The target was the DUF2019 domain-containing protein from Eubacteriales.

Target sequence: MEQVQRLIEEFITACMRLQESEEAGDYKTTNLQYDKLKKIRANLRTIGKHAFEEIIPLISNENIYVRYNAAFSIIPIEPEKARNTLNEIANSRGIIAFTSKMTLQEWDNGNLKFD

Starting minibinder: DKEKAKEALKEKVEAALEKLFEEYPDFEELLDENADELASLFSKEMKDFKDVLDFEELAAVANQVIMEVLKRRKEELEQ

Predicted complex (target, then binder):
Amino acid sequence: MEQVQRLIEEFITACMRLQESEEAGDYKTTNLQYDKLKKIRANLRTIGKHAFEEIIPLISNENIYVRYNAAFSIIPIEPEKARNTLNEIANSRGIIAFTSKMTLQEWDNGNLKFD
Amino acid sequence: DKEKAKEALKEKVEAALEKLFEEYPDFEELLDENADELASLFSKEMKDFKDVLDFEELAAVANQVIMEVLKRRKEELEQ
């Protein structure tokens, strides 16, 4: 299995665990999963642009937390796709829709820092 | 330093949410139907912490407090 494909599978797994932990109120696990996602993005960047771009297809994943985190991650390289995905999520329900609204607001205000 | 910032943010967010509960007793509807007002409130409260915490860290704290307050208020309304 390619190193890049393994990192993408880890990305998906971390997003699904994030969903479980957030819905269960397990905020230690939630924080750990966000830290994992940061590390996965950093590793993909170190490999190269082509590796980081493998996140892009995840904006169409069946799991909404995978879609959100993929969209957030690709803002610097695919801003139009990221915005469209974040808007779709923001028009849904629950805490992830609220998180997407916060993301869009901070992005529009120029407050998001990109790796 | 980050842990102190997270605790300070939690306190500010909780205080702001409790004020909103005084105006909007049905908080489940606030989250789903009034998300813009909630997002504006959190953007305001997050301002002082942006140099210490990144957005993912800020959002995680905000979401934690929202879910804790929602659970508490839902239990209070059901009695």

All structures and binding outcomes here were computed, and none was measured.

The first mutant changed binder glutamate 56 to tryptophan in helix 3, where the glutamate lay against target Tyr34 and Phe72 and formed salt bridges with Lys38 and Arg41. The modelled interface deteriorated. Tryptophan kept the aromatic contacts but lost the bridges, suggesting that bulk could not replace charge.

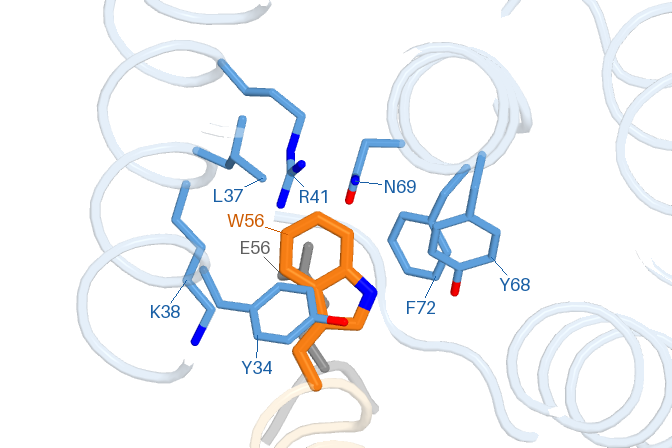
Glutamate 56 (gray) to tryptophan (orange), with target residues in blue, including Tyr34, Lys38, Arg41 and Phe72. Only one of the repeated predictions is pictured each time, with dashes for its possible hydrogen bonds; the discussion ignores those that don't recur across predictions.

Lysine 50 to arginine altered a binder loop residue that paired with target Glu106 and touched Asn111. The predicted effect was positive, and this mutant became the current lead. Arginine kept the same partners, so the contacts did not explain the gain, though its broad guanidinium group may have met the carboxylate more favorably.

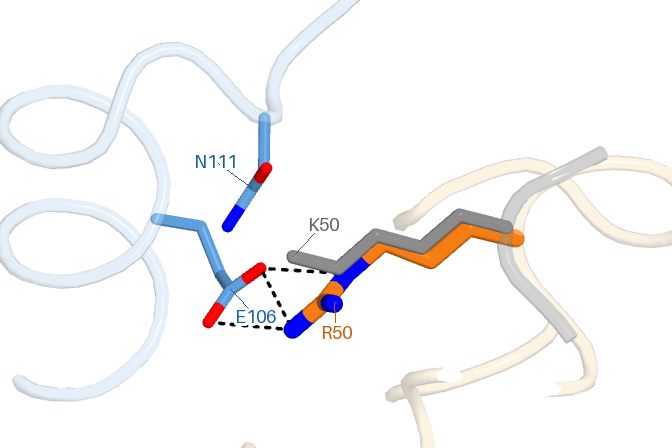
Lysine 50 to arginine, beside target Glu106 and Asn111.

On that background, glutamate 56 to glutamine neutralized the binder's partner for target Lys38 and Arg41. The predicted effect was negative. Glutamine still touched target Tyr34 and Phe72, but the salt bridges disappeared. Since it is nearly the same size as glutamate, this pointed again to charge.

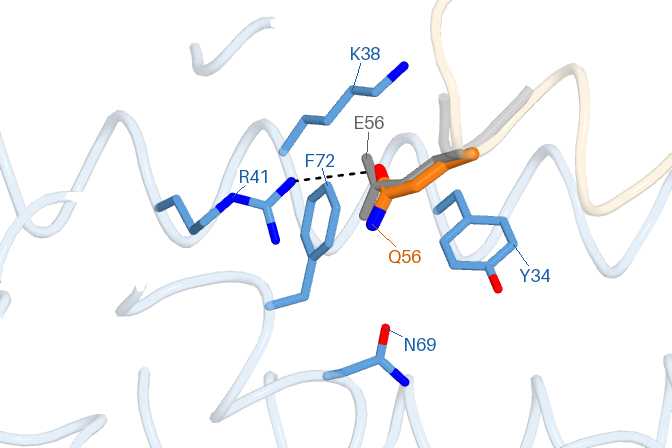
Glutamate 56 to glutamine, near target Tyr34, Lys38, Arg41 and Phe72.

The next mutant combined phenylalanine 42 to valine with phenylalanine 55 to aspartate. Binder Phe42, in helix 2, rested on target Phe98 and Met102, while Phe55, in helix 3, nestled among target Phe72, Met102, Thr103, Glu106 and Leu112. The modelled interface deteriorated sharply. Val42 retained only Met102, and Asp55 kept Phe72 and Leu112 while hydrogen bonding to the target's Lys113 backbone. Lost aromatic packing and a charge in a largely nonpolar pocket were plausible causes, but could not be separated.

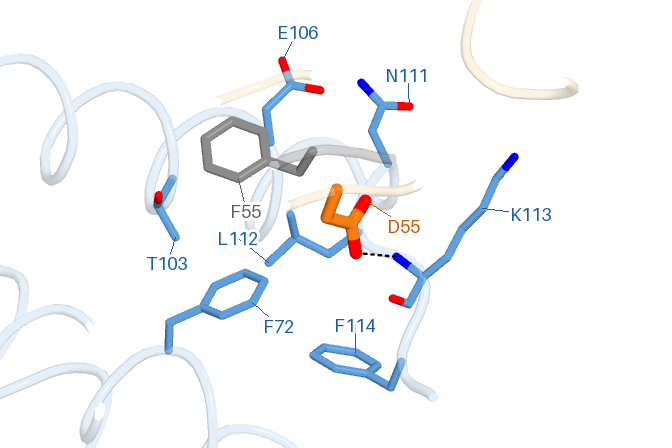
Phenylalanine 55 to aspartate, with target Phe72, Leu112 and Lys113.

Alanine 39 to isoleucine enlarged a helix 2 residue whose backbone hydrogen bonded to target Gln105. The predicted effect was neutral. Isoleucine reached target Phe98, Lys101 and Gln105, but binder Ser43 lost its hydrogen bond to target Glu106, perhaps offsetting the added packing.

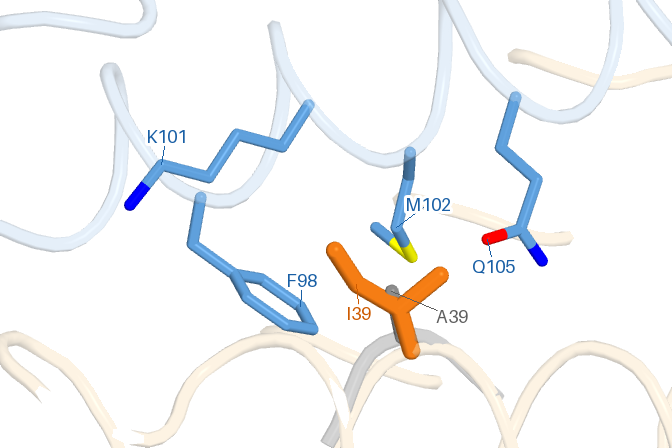
Alanine 39 to isoleucine, facing target Phe98, Lys101, Met102 and Gln105.

In helix 3, asparagine 63 to histidine replaced a side chain that hydrogen bonded to target Glu22 and Thr99 and touched Ile95. The modelled interface deteriorated. Histidine preserved those interactions, leaving no obvious local explanation. The larger ring may have nudged the helix, since target Lys38 switched from binder Glu56 to Glu57.

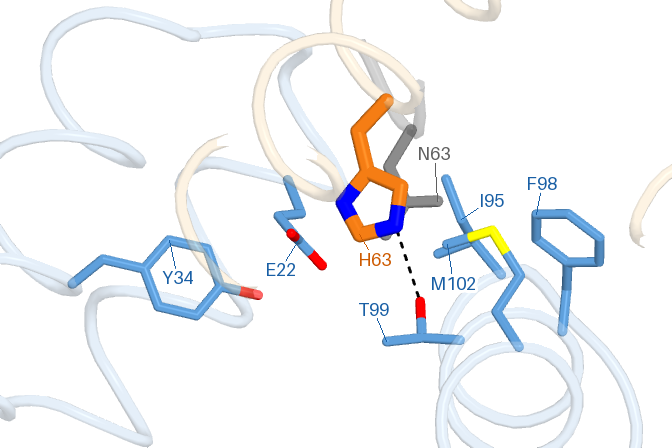
Asparagine 63 to histidine, near target Glu22, Ile95 and Thr99.

Methionine 46 to valine was then paired with phenylalanine 55 to aspartate. Binder Met46, in helix 2, leaned on target Glu106, which also bordered the pocket holding binder Phe55. The predicted effect was strongly negative. Val46 made no lasting contact, and Asp55 again lost target Met102, Thr103 and Glu106. The mutation shared by both large setbacks was the likelier cause, although it was never tested alone.

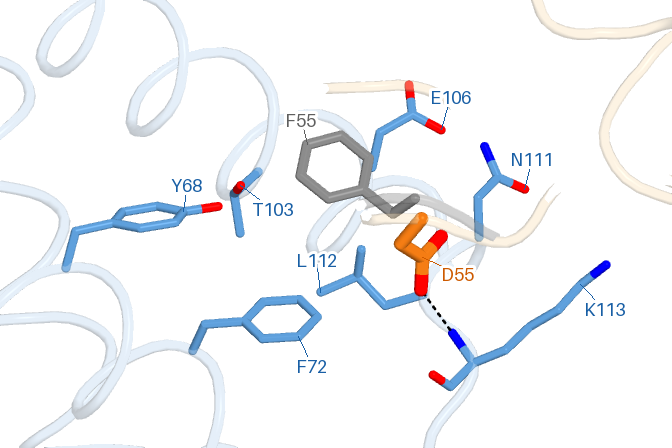
Phenylalanine 55 to aspartate, among target Phe72, Thr103, Glu106 and Leu112.

Leucine 31 to alanine shortened a helix 2 side chain lying over target Gly94 and Phe98. Here the modelled interface deteriorated. Alanine no longer reached the target, and new polar contacts elsewhere apparently did not make up for the lost hydrophobic cover.

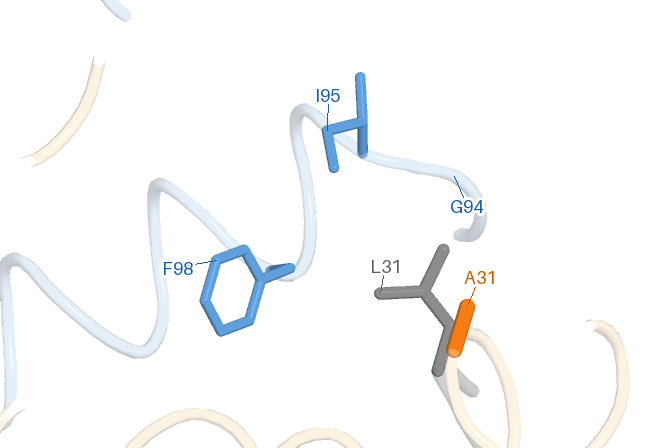
Leucine 31 to alanine, opposite target Gly94, Ile95 and Phe98.

Alanine 39 to valine came together with alanine 62 to tyrosine. Binder Ala39 made its backbone bond to target Gln105, and Ala62, in helix 3, touched target Met102. The modelled interface was no better or worse. Val39 met target Phe98, Lys101, Met102 and Gln105, and Tyr62 spanned Phe98 and Met102. Perhaps this patch was already adequately covered.

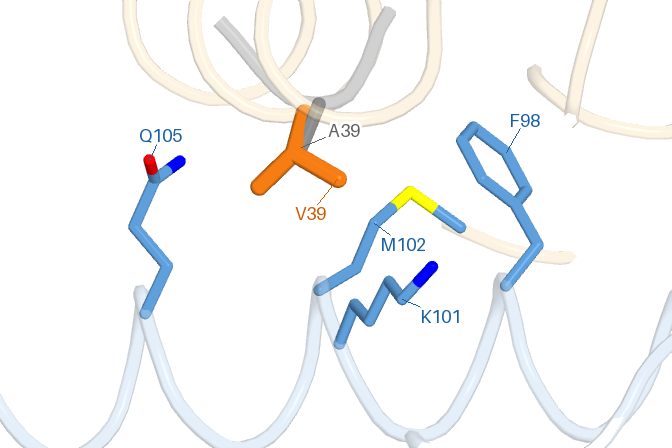
Alanine 39 to valine, with target Phe98, Lys101, Met102 and Gln105.

Another mutant joined methionine 46 to phenylalanine with glutamine 64 to glutamate. Binder Met46 contacted target Glu106, and Gln64, in helix 3, lay against target Tyr27. The modelled interface improved, and both mutations joined Arg50 in the current lead. Phe46 took over target Met102 from binder Phe42, Glu64 stayed on Tyr27, and binder Ala35 and Ala39 gained contact with target Phe98. A favorable pairing of aromatic ring and methionine may have helped seat helix 2, but neither mutation could be credited alone.

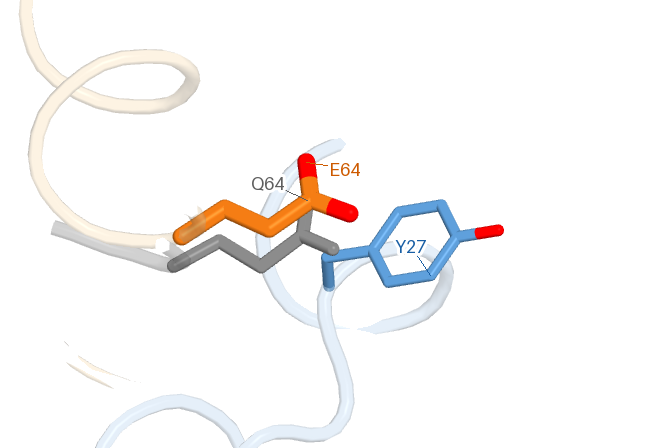
Glutamine 64 to glutamate, beside target Tyr27.

Glutamate 28 to aspartate trimmed a helix 2 residue that had no persistent contact with the target. The predicted effect was neutral. Aspartate made none either, consistent with a position outside the interface.

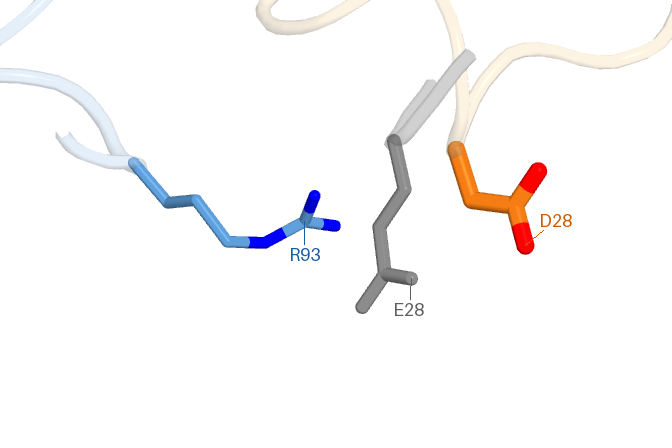
Glutamate 28 to aspartate, shown with target Arg93.

Alanine 60 to isoleucine added bulk where helix 3 met target Tyr34. The modelled interface held level. Isoleucine also reached target Tyr27 and Asn31, so there seemed to be room here but little reward for filling it.

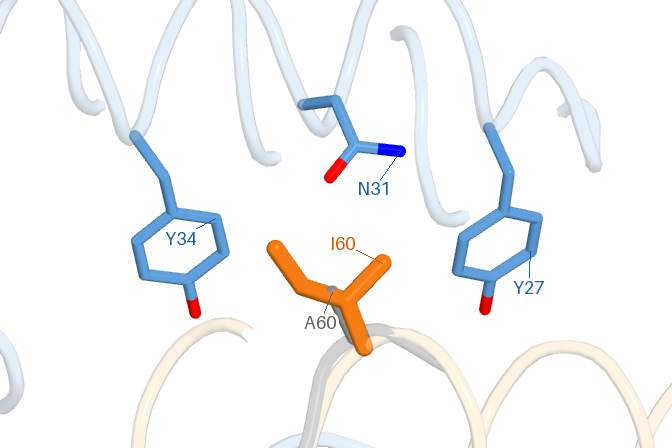
Alanine 60 to isoleucine, facing target Tyr27, Asn31 and Tyr34.

Next came alanine 39 to phenylalanine, at a binder position that now touched target Phe98 as well as bonding to Gln105. The predicted effect was large and negative. The ring lay against target Met102 and Gln105, the backbone bond vanished, and binder Leu31 and Asp32 lost contacts around target Arg93 and Gly94. Unlike valine or isoleucine, it was probably too big to fit without displacing helix 2.

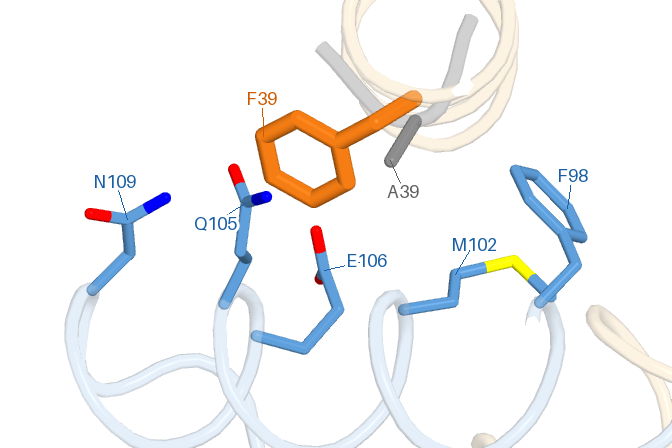
Alanine 39 to phenylalanine, near target Phe98, Met102 and Gln105.

Leucine 31 to asparagine put a polar group where the binder covered target Gly94 and Phe98. The predicted effect was roughly neutral. Binder Asn31 made no stable contact and Asp32 let go of the target, but binder Leu30 moved onto target Phe98 and Glu29 paired with target Arg93. This substitution by neighbors, not seen with alanine, may have made the loss tolerable.

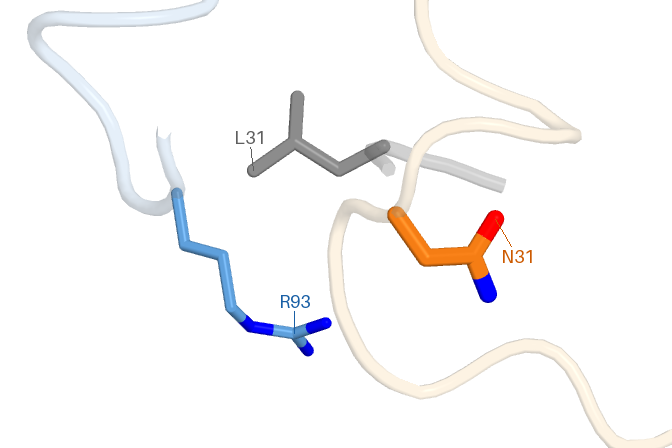
Leucine 31 to asparagine, with the old binder overlaid on the new pose and target Arg93 drawn.

Alanine 39 to isoleucine returned alongside isoleucine 66 to valine. Binder Ala39 contacted target Phe98 and Gln105, while Ile66, in helix 3, sat against target Ile95 and Phe98. The modelled interface neither improved nor deteriorated. Ile39 spread across target Phe98, Lys101, Met102 and Gln105, whereas Val66 kept only Ile95. The mutations may have cancelled out, or each may have mattered little.

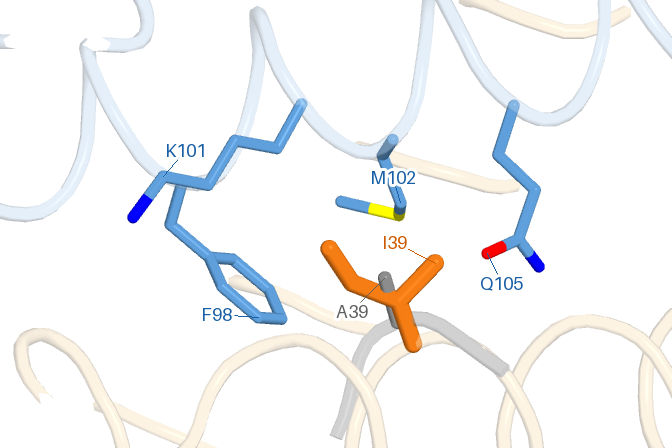
Alanine 39 to isoleucine, among target Phe98, Lys101, Met102 and Gln105.

Aspartate 32 to glutamate and serine 43 to glutamate both lengthened side chains in helix 2. Binder Asp32 formed a salt bridge with target Arg93 and a hydrogen bond to the Gly94 backbone, and Ser43 bonded to target Glu106. Together they had a negative predicted effect. Glu32 kept only the backbone bond, and Glu43 left Glu106 for target Gln105 and Asn109. The lost salt bridge, repulsion between Glu43 and Glu106, or both could have been responsible.

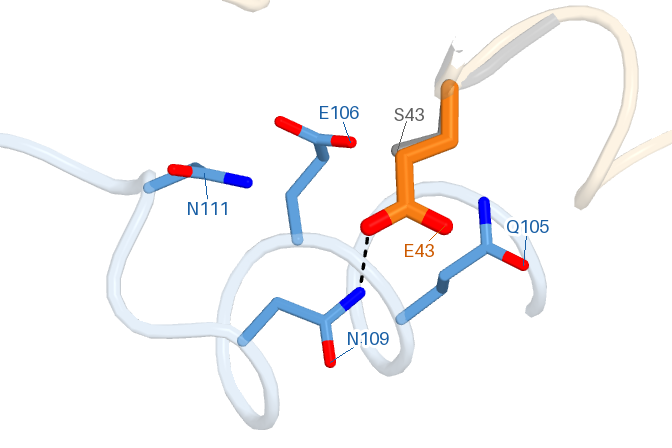
Serine 43 to glutamate, near target Gln105, Glu106 and Asn109.

Alanine 39 to serine added a hydroxyl where the binder met target Phe98 and Gln105. The predicted effect was neutral, and the current lead stood. Serine kept alanine's contacts and added a hydrogen bond to Gln105, which perhaps only repaid the cost of shedding water.

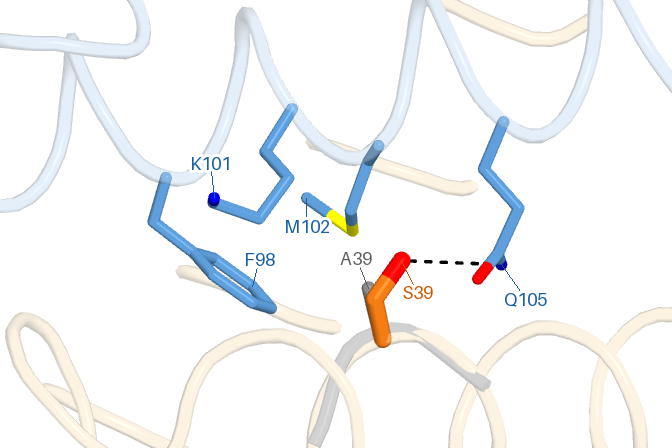
Alanine 39 to serine, beside target Phe98, Lys101, Met102 and Gln105.

The best design overall carried lysine 50 to arginine, methionine 46 to phenylalanine and glutamine 64 to glutamate. Its modelled interface was greatly improved over the start and was predicted with confidence.

Final sequence: DKEKAKEALKEKVEAALEKLFEEYPDFEELLDENADELASLFSKEFKDFRDVLDFEELAAVANEVIMEVLKRRKEELEQ

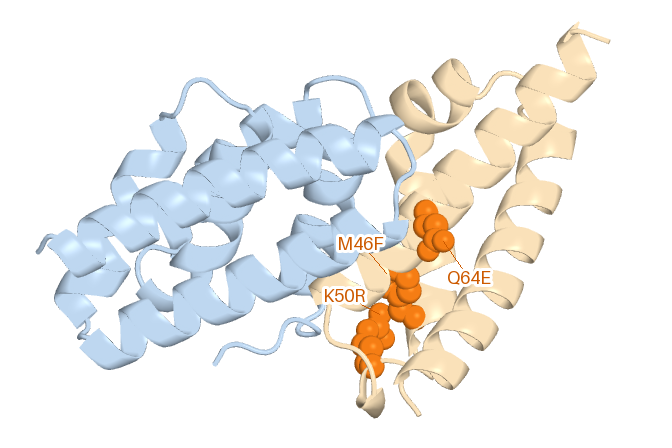
The final complex, with the target pale blue, the binder pale orange and the mutated side chains as orange spheres.

For this target, the predictions favored a hydrophobic center with well-matched polar edges. Binder Phe55 filled the pocket by target Phe72 and Leu112, binder Phe46 met target Met102, and binder Leu31, Leu38, Phe42 and Ile66 surrounded target Phe98. At the edges, they favored glutamate at binder position 56 for target Lys38 and Arg41, arginine at 50 for target Glu106, and asparagine at 63 for target Glu22 and Thr99. Binder Phe46 and Glu64 were supported only as a pair, as were Asp32 and Ser43.

The predictions argued against removing the binder's charge at 56, cutting Leu31 back to alanine or placing a bulky ring at 39, where small and branched side chains were tolerated. The double mutants also cautioned against an acid at 55. Extra packing at 39, 60 or 62 brought no predicted gain in binding.